# Nanobody design against an Aeromonas phage tail terminator family protein

The target is a phage tail terminator family protein from Aeromonas, possibly a single domain of it.

Target sequence: MLEAAIIKIIKTSLNIDAYLGMVPEKAKRPALAMLTLNTTCRGSIERTETQRRDVIITFKVHANSTMEAKQIQAKLTRLFGDNFFDQDGIDYRYEMITTVVGANDTFAGTDYTASVDVHFNITETPLQ

Starting nanobody (the binder), numbered sequentially along the chain: EVQLVESGGGLVQAGGSLRLSCVASGINFSSVVMAWYRQPPGNERDWVATILDEWTTYADSVKGRFTVSRDNAKNTLYLQMNSLEPEDTATYYCWDLNRGIWGQGTLVTVSS

Backbone model:
């Protein structure tokens, strides 16, 4: 699963847990919420030796302070800014070309939320 | 061809120090996420430390005792290990996270 490979990259690189959709209330901070905004498939699903996908994922930073949130945002931008990853998942090898396409800050009351939008150009090859 | 070669392992007394090296070829070290893992005898590989640019992060079990660093001119990753304990006995592996490539490992044995 593509998202599991991305969660592992983040955990290994930054020692931060990432969660699909939203960070659970009881989860240790800092943590990331991953929201898939857009997916475009290229090639035939039915034929499936290799598939190409374009995926945009927003990473929302949930941190213990504004400074920590900005530091994590900067680390995510460096990690995924013009980078390449070749990862084995359970059923697929994922070759990823990554580009940061947006980074935003949001304040709601006293809450600071930082985010990074990443474009993943994915080649999926079945492991077998 | 990308290759990672670890060195610097050996036998050391508890409380001692070692520095491990990992020499990389075929990659641009300055744009790569590099990590150290270790595999204690009869156990799975455990994450130890990661470096990206100037940013480092460590497993709780080694924080304050181990320091990861790199020399981009030599394409070399280092792990300085201080205050070693018998629980640190393991084969230590260099990991290129970007390419999913492991080195061959270097054995560290810490005796009582």
């Amino acid at each position: 699963m593509l998202e599991a490979a991305i969660i592992k990259i983040i955990k290994t690189s930054l020692n931060i847990d990432a969660y699909l959709g939203m960070v659970p209330e009881k989860a240790k901070r800092p943590a990331l919420a991953m929201l898939t905004l857009n997916t475009t498939c290229r090639g035939s699903i039915e034929r499936t030796e290799t598939q190409r996908r374009d995926v945009i994922i927003t990473f929302k930073v949930h941190a213990n302070s504004t400074m920590e949130a900005k530091q994590i945002q900067a680390k995510l931008t460096r990690l995924f800014g013009d980078n390449f990853f070749d990862q084995d998942g359970i059923d697929y090898r994922y070759e990823m070309i990554t580009t940061v396409v947006g980074a935003n800050d949001t304040f709601a009351g006293t809450d600071y939320t930082a985010s990074v939008d990443v474009h993943f150009n994915i080649t999926e090859t079945p492991l077998q | 061809e990308v290759q990672l070669v670890e060195s610097g392992g050996g036998l050391v007394q508890a409380g001692g120090s070692l520095r491990l090296s990992c020499v990389a070829s075929g990659i641009n070290f300055s744009s790569v996420v590099m990590a150290w893992y270790r595999q204690p005898p009869g156990n799975e590989r455990d994450w130890v430390a990661t470096i990206l640019d100037e940013w480092t992060t460590y497993a709780d079990s080694v924080k304050g005792r181990f320091t990861v660093s790199r020399d981009n001119a030599k394409n070399t990753l280092y792990l300085q290990m201080n205050s070693l304990e018998p629980e640190d006995t393991a084969t230590y592996y260099c990991w290129d996270l970007n390419r999913g490539i492991w080195g061959q490992g270097t054995l560290v044995t810490v005796s009582s």

The structures and binding effects below, however believable, are computed predictions and have not been measured.

## S31N

The first candidate swaps Ser31, in the binder's CDR1, for asparagine. The serine only grazes the target's Arg78 and Asn83.

By the model, the candidate is about as likely to bind as the starting design, which remains the incumbent. Asn31 hydrogen-bonds to Arg78 and makes a backbone hydrogen bond with Asn83. However, the binder's Thr50 loses its packing against target Thr12, and its Thr57 leaves target Leu14. The gains and losses may simply cancel.

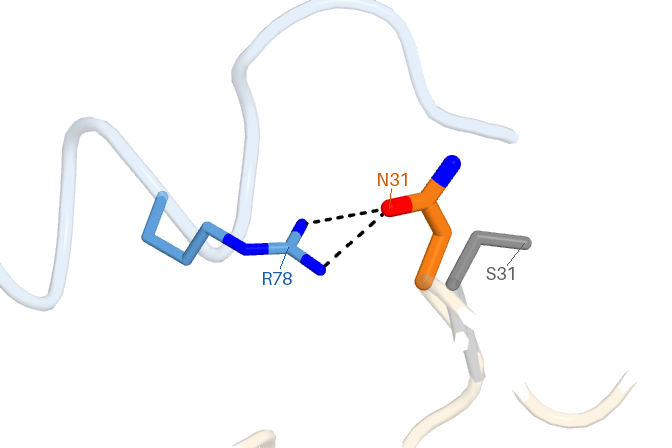
S31N beside target Arg78, with the old side chain in gray, the new one in orange and target residues in blue. These views use one predicted model apiece and draw its polar contacts as dashes; the text goes by what most predictions agree on, which may be fewer bonds.

## V33T and L52I

Two binder residues change here: Val33 in CDR1, which rests against the target's Ser13, and Leu52 in CDR2, which lies against its Arg78 and Leu79.

The result is expected to be a weaker binder than the incumbent. Thr33 trades the Ser13 contact for a hydrogen bond to Asn83, while Ile52 keeps the leucine's partners. Packing is lost between the binder's Thr50, Asp53 and Asn98 and the target's Thr12, Arg78 and Phe85, respectively. A new hydrogen bond apparently cannot make up for a looser fit, though the two swaps cannot be judged separately.

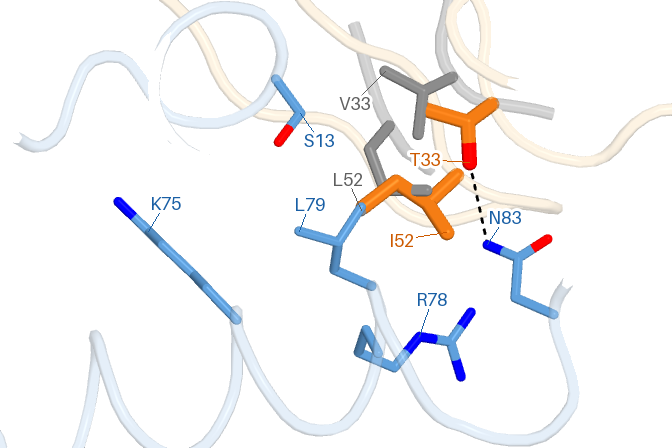
V33T and L52I with target Ser13, Arg78, Leu79 and Asn83.

## S31R and L52I

This candidate combines L52I with an arginine at binder position 31. In the incumbent, Ser31 skims the target's Arg78 and Asn83, and Leu52 sits against Arg78 and Leu79.

The model makes this pair less likely to bind. Arg31 engages the target no more than serine does, and Ile52 reaches Arg78 but not Leu79. In CDR3, Leu97 comes away from target Thr12 and Asn98 from target Phe85. Isoleucine branches closer to the backbone than leucine and may fit this helix less well, but it is never tried alone. A positive charge near Arg78 could also contribute.

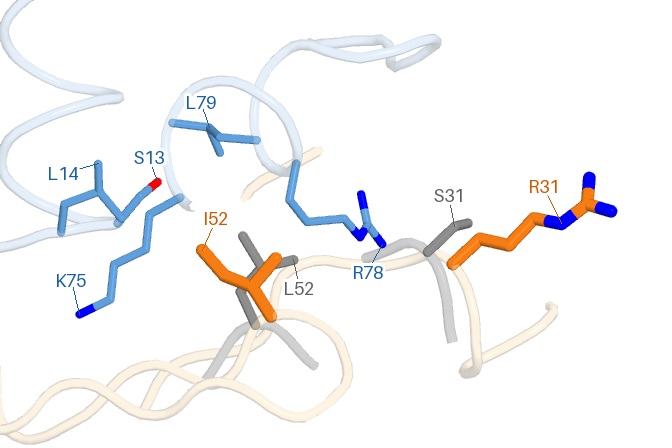
S31R and L52I with target Lys75, Arg78 and Leu79.

## V33I and L97N

The binder's Val33, which contacts target Ser13, becomes isoleucine, and Leu97 in CDR3 becomes asparagine. The leucine nestles among the target's Ile9, Thr12 and Phe85 and forms a backbone hydrogen bond with Gln87.

A much weaker binder is expected, and the nanobody shifts on the target. Asn97 still meets Phe85 and hydrogen-bonds to Asn83 and the Phe84 backbone, but it leaves Ile9, Thr12 and Gln87. Ile33 only brushes Leu79 and Asn83. Losing a hydrophobic anchor between the target's helix and strand is a plausible cause, although the extra bulk at position 33 may matter too.

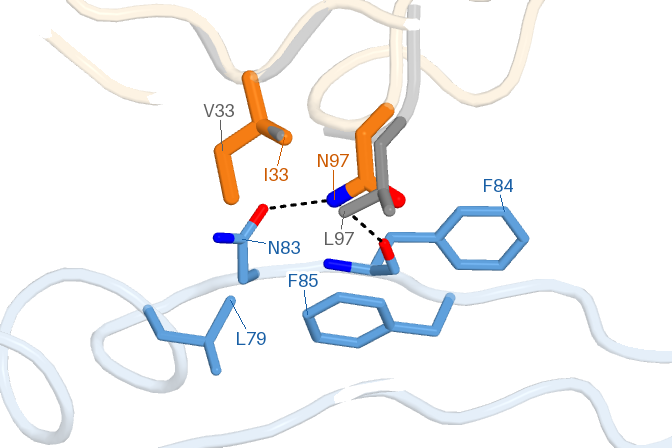
V33I and L97N with target Leu79, Asn83, Phe84 and Phe85, the old binder laid onto the new pose.

## G100N

Gly100, in the binder's CDR3, has only glancing contact with the target's Asp86 and Gln87. Here it becomes asparagine.

This candidate is more likely to bind, by the model, and takes over as the incumbent. Asn100 lightly touches the same residues and also Asp88, while the binder's Trp95 now packs against target Thr12. Such faint contact at the swapped position explains little. Replacing a flexible glycine may steady the loop, with a small polar side chain that suits this acidic stretch of the target.

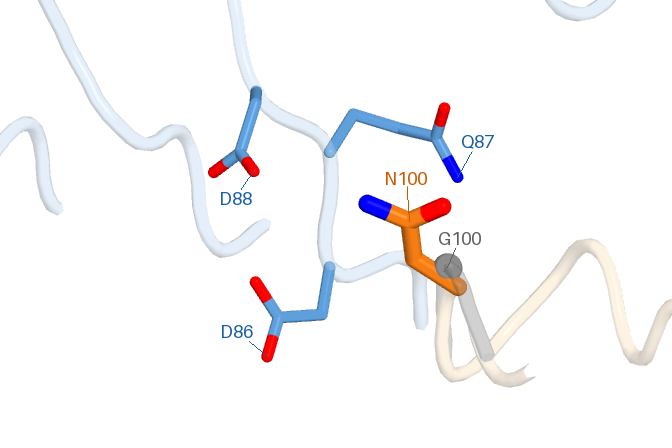
G100N next to target Asp86, Gln87 and Asp88.

## N98K and N100I

The binder's Asn98 becomes lysine, and its lightly engaged Asn100, near target Asp86 to Asp88, becomes isoleucine. Asn98 is closely tied to a target strand: it hydrogen-bonds to Asn83 and the Phe84 backbone, lies against Phe85, and pairs backbone to backbone with Asp86.

Binding is far less likely, by the model, which finds no reliable placement for the nanobody. There are therefore no new contacts to interpret. A long, charged lysine probably cannot reproduce the short amide's hydrogen bonds, and isoleucine may be a poor neighbor for the aspartates.

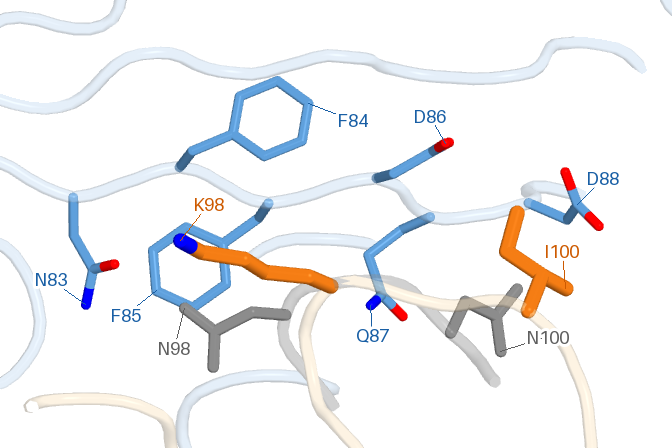
N98K and N100I laid onto the earlier design's pose, with target Asn83 through Asp88.

## L97S and R99L

Both swaps fall in the binder's CDR3. Leu97 contacts the target's Ile9, Thr12, Phe85 and Gln87, whereas Arg99 just reaches Asp86.

Together they are expected to give a far weaker binder. Ser97 makes only faint contact with Phe84 and Phe85, Leu99 has no consistent partner, and the binder's Asn98 slips off Phe85. Serine is probably too small and polar to fill the leucine's place, though removing the arginine may carry its own cost.

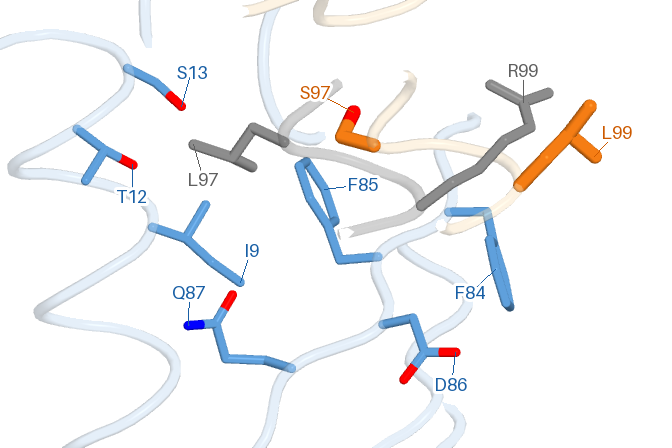
L97S and R99L with target Ile9, Thr12, Phe84, Phe85 and Asp86.

## F29I and S31N

This candidate changes two CDR1 residues of the binder. Phe29 has no lasting contact with the target, and Ser31, in the current incumbent, hydrogen-bonds to target Arg78.

The pair is expected to be a stronger binder and becomes the incumbent, so both swaps carry forward alongside G100N. Ile29 also stays clear of the target, Asn31 makes a backbone hydrogen bond with Arg78, and the binder's Trp55 loses touch with target Ala74. These contacts do not account for the gain. Since S31N alone made little difference in the starting design, Ile29 may help by reshaping CDR1, or the swaps may depend on each other or on Asn100.

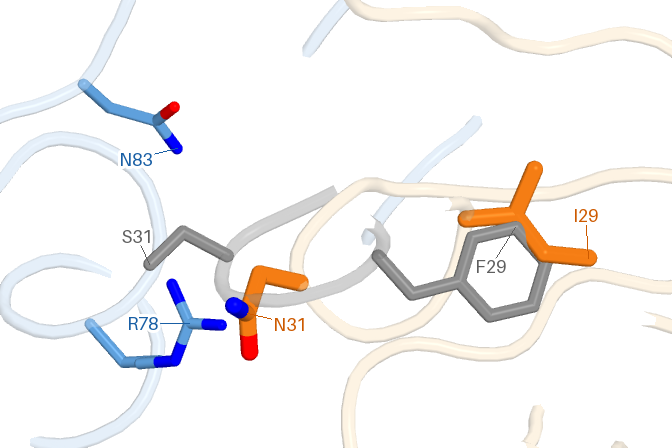
F29I and S31N with target Arg78 and Asn83.

## V33I and W55N

The binder's Val33, against target Ser13, is swapped for isoleucine, and Trp55 in CDR2 for asparagine. The tryptophan lies across the target's Lys75 and Arg78.

By the model, this candidate is much less likely to bind. Asn55 finds no regular partner, and Ile33 moves from Ser13 to Phe85. The binder also loses the Asn31 bond to Arg78 and the packing of Thr50 against Ser13 and Asn98 against Phe85. A broad aromatic ring suits long, positively charged side chains, so its removal is a reasonable suspect, but V33I could share the blame.

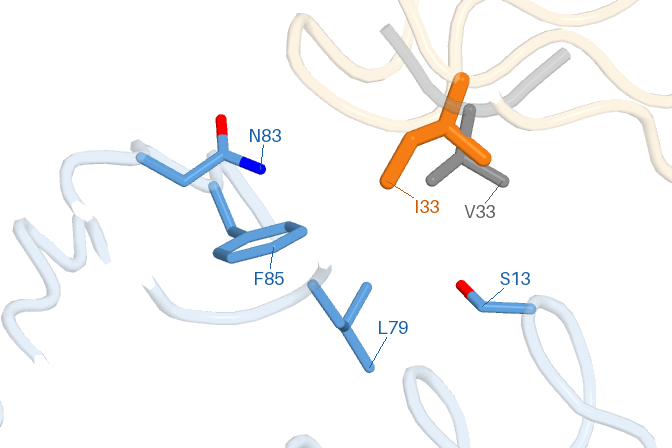
V33I with target Ser13, Leu79, Asn83 and Phe85.

## N100R

Arginine replaces the binder's Asn100, which sits loosely beside the target's Asp86, Gln87 and Asp88.

The expected binding is far weaker. Arg100 does pack against Asp86 and form a salt bridge with Asp88, but it also approaches the like charge of target Arg93. The binder's Trp47 and Trp55 gain contacts, while Asn31 loses its bond to target Arg78, Val33 leaves Ser13, and Thr50 stops packing against Thr12. Repulsion and the strain of housing a long side chain may outweigh the salt bridge.

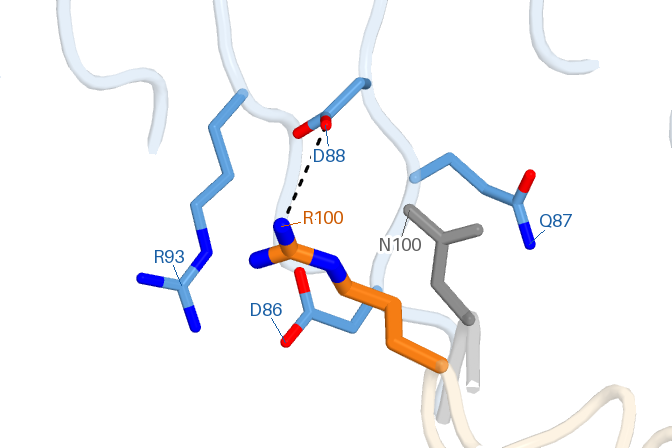
N100R with target Asp86, Asp88 and Arg93.

## N100W

The same binder asparagine, on the fringe of target Asp86 to Asp88, now becomes tryptophan.

This swap leaves the nanobody much less likely to bind, by the model. Trp100 settles against Gln87, but the binder's Asn31, Val33 and Leu97 lose their hold on target Arg78, Ser13 and Ile9, respectively. Arginine and tryptophan differ chemically yet disturb some of the same distant contacts, which suggests that bulk here unseats the rest of the interface.

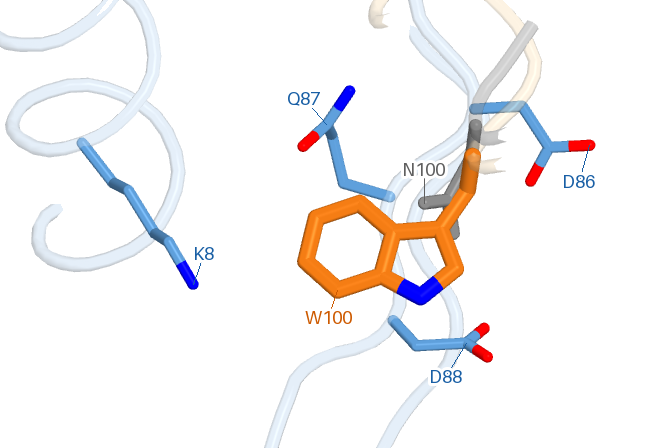
N100W with target Lys8, Asp86, Gln87 and Asp88.

## V33F and N98P

Phenylalanine replaces the binder's Val33, the partner of target Ser13. Proline replaces Asn98, which hydrogen-bonds along the target strand from Asn83 to Asp86 and rests against Phe84 and Phe85.

The candidate is expected to be a much weaker binder. Pro98 merely skims the strand, and Phe33 lies against Leu79 and Asn83. The binder's Trp47 and Thr57 find new backbone partners on the target, but Leu52 leaves Leu79 and Leu97 leaves Ile9. Proline has neither a side-chain amide nor a backbone NH, which probably explains the missing strand bonds. The large Phe33 may add to the disruption.

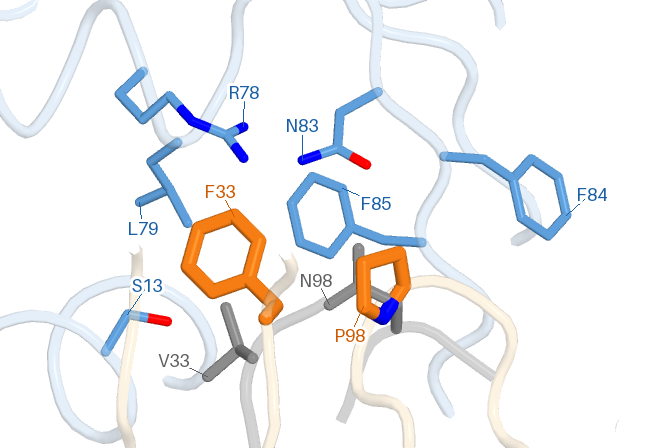
V33F and N98P with target Ser13, Leu79, Asn83, Phe84 and Phe85.

## N28D

Asn28, in the binder's CDR1, makes no sustained contact with the target and is swapped for aspartate.

The model rates binding about as likely as before, and the incumbent stays. Asp28 is also out of contact, so the added charge presumably has little to act on.

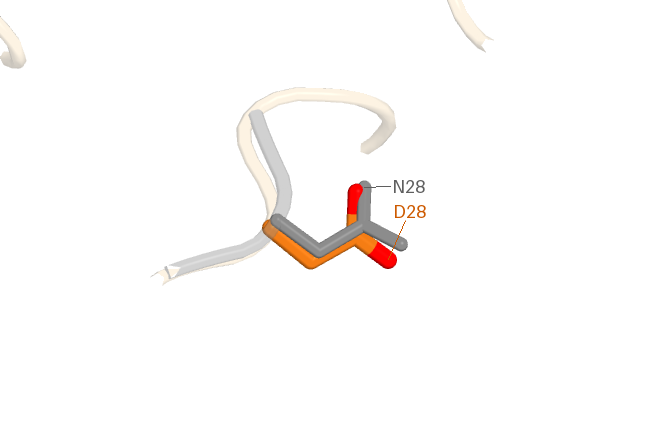
N28D, with no target residue close enough to be drawn.

## Y58M

Methionine takes the place of Tyr58, a binder CDR2 residue that only grazes target Asn15.

A weaker binder is expected. Met58 touches Asn15 just as lightly, so the contacts offer no explanation. The tyrosine ring may help support the nanobody's own structure.

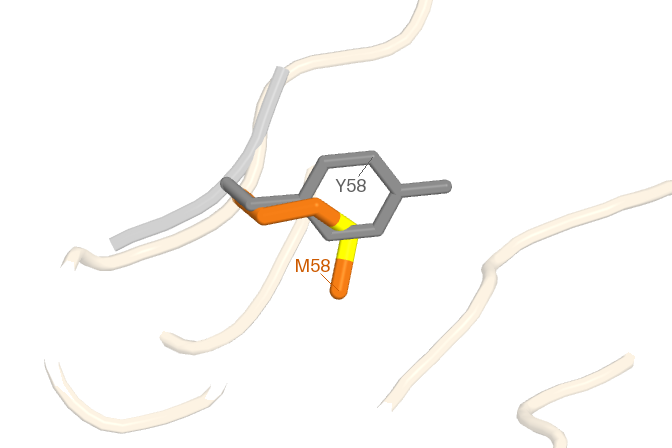
Y58M, with no target residue near enough to be shown.

## N98D

This candidate turns the binder's Asn98 into aspartate, keeping the shape of the residue that engages target Asn83, Phe84, Phe85 and Asp86.

It is far less likely to bind, by the model, and no dependable arrangement of the complex emerges. Aspartate's side chain cannot donate a hydrogen bond as asparagine's does, and it brings a negative charge near Asp86. Because this swap stands alone, it is the clearest sign that the amide matters.

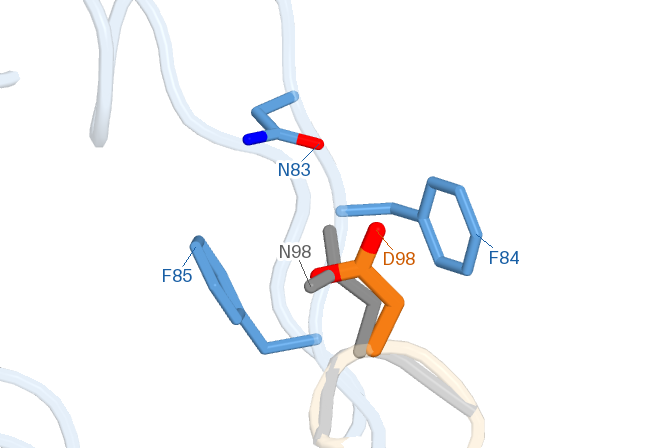
N98D laid onto the earlier design's pose, with target Asn83, Phe84 and Phe85.

## R99G

The binder's Arg99, which in this incumbent leans against target Phe84, becomes glycine.

The candidate is expected to bind much more weakly. Gly99 has only slight contact with Asp86. The neighboring Asn98 also stops packing against Phe84, and Asn31 loses its bond to target Arg78. Arginine probably helps both by covering the aromatic ring and by keeping CDR3 in shape.

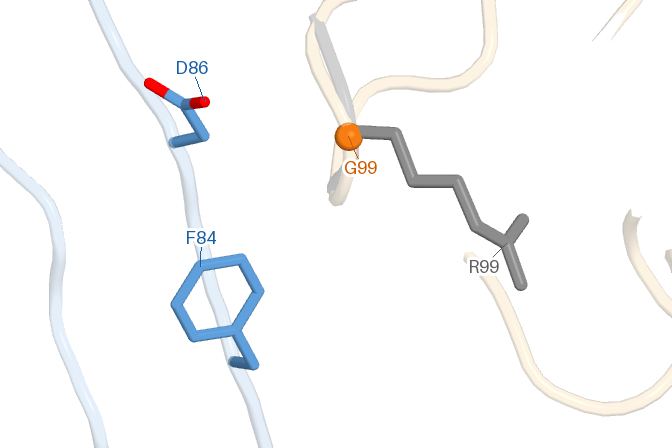
R99G with target Phe84 and Asp86.

## The resulting design

The best design overall carries F29I, S31N and G100N. It is expected to be a far stronger binder than the starting nanobody, and its interface is predicted with confidence.

Final sequence: EVQLVESGGGLVQAGGSLRLSCVASGINISNVVMAWYRQPPGNERDWVATILDEWTTYADSVKGRFTVSRDNAKNTLYLQMNSLEPEDTATYYCWDLNRNIWGQGTLVTVSS

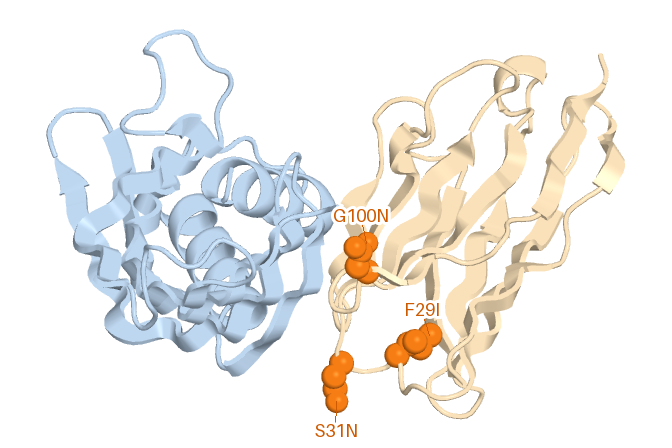
The whole final complex, with the target in pale blue, the binder in pale orange and the side chains that differ from the start as orange spheres.

## What this target wants from a binder

The predictions favor a CDR3 that fits closely along the target strand from Asn83 to Gln87. They call for asparagine at binder position 98 to make the hydrogen bonds, and arginine at 99 against Phe84. A hydrophobic leucine at 97 appears to suit the space among target Ile9, Thr12 and Phe85. At 100, the small, neutral asparagine is preferred to glycine, arginine or tryptophan.

On the target helix bearing Lys75, Arg78 and Leu79, the favored design keeps an aliphatic Leu52, an aromatic Trp55 and an acidic Asp53, which forms a salt bridge with Arg78. Its compact Val33 and Thr50 meet the target's Ser13, with Thr50 also bonding to the Thr12 backbone, while Trp47 and Thr57 cover Asn15. The evidence for binder positions 33, 52, 55 and 97 comes only from paired swaps, and Trp47, Thr50, Asp53 and Thr57 are never varied. Ile29 and Asn31 are favored as a pair, and Tyr58 is worth keeping despite its slight contact.

The predictions argue against bulk at position 100, loss of the amide at 98, loss of the arginine at 99 and, less certainly, polar replacements at 97. They also warn against accepting a new hydrogen bond or salt bridge at the price of existing packing.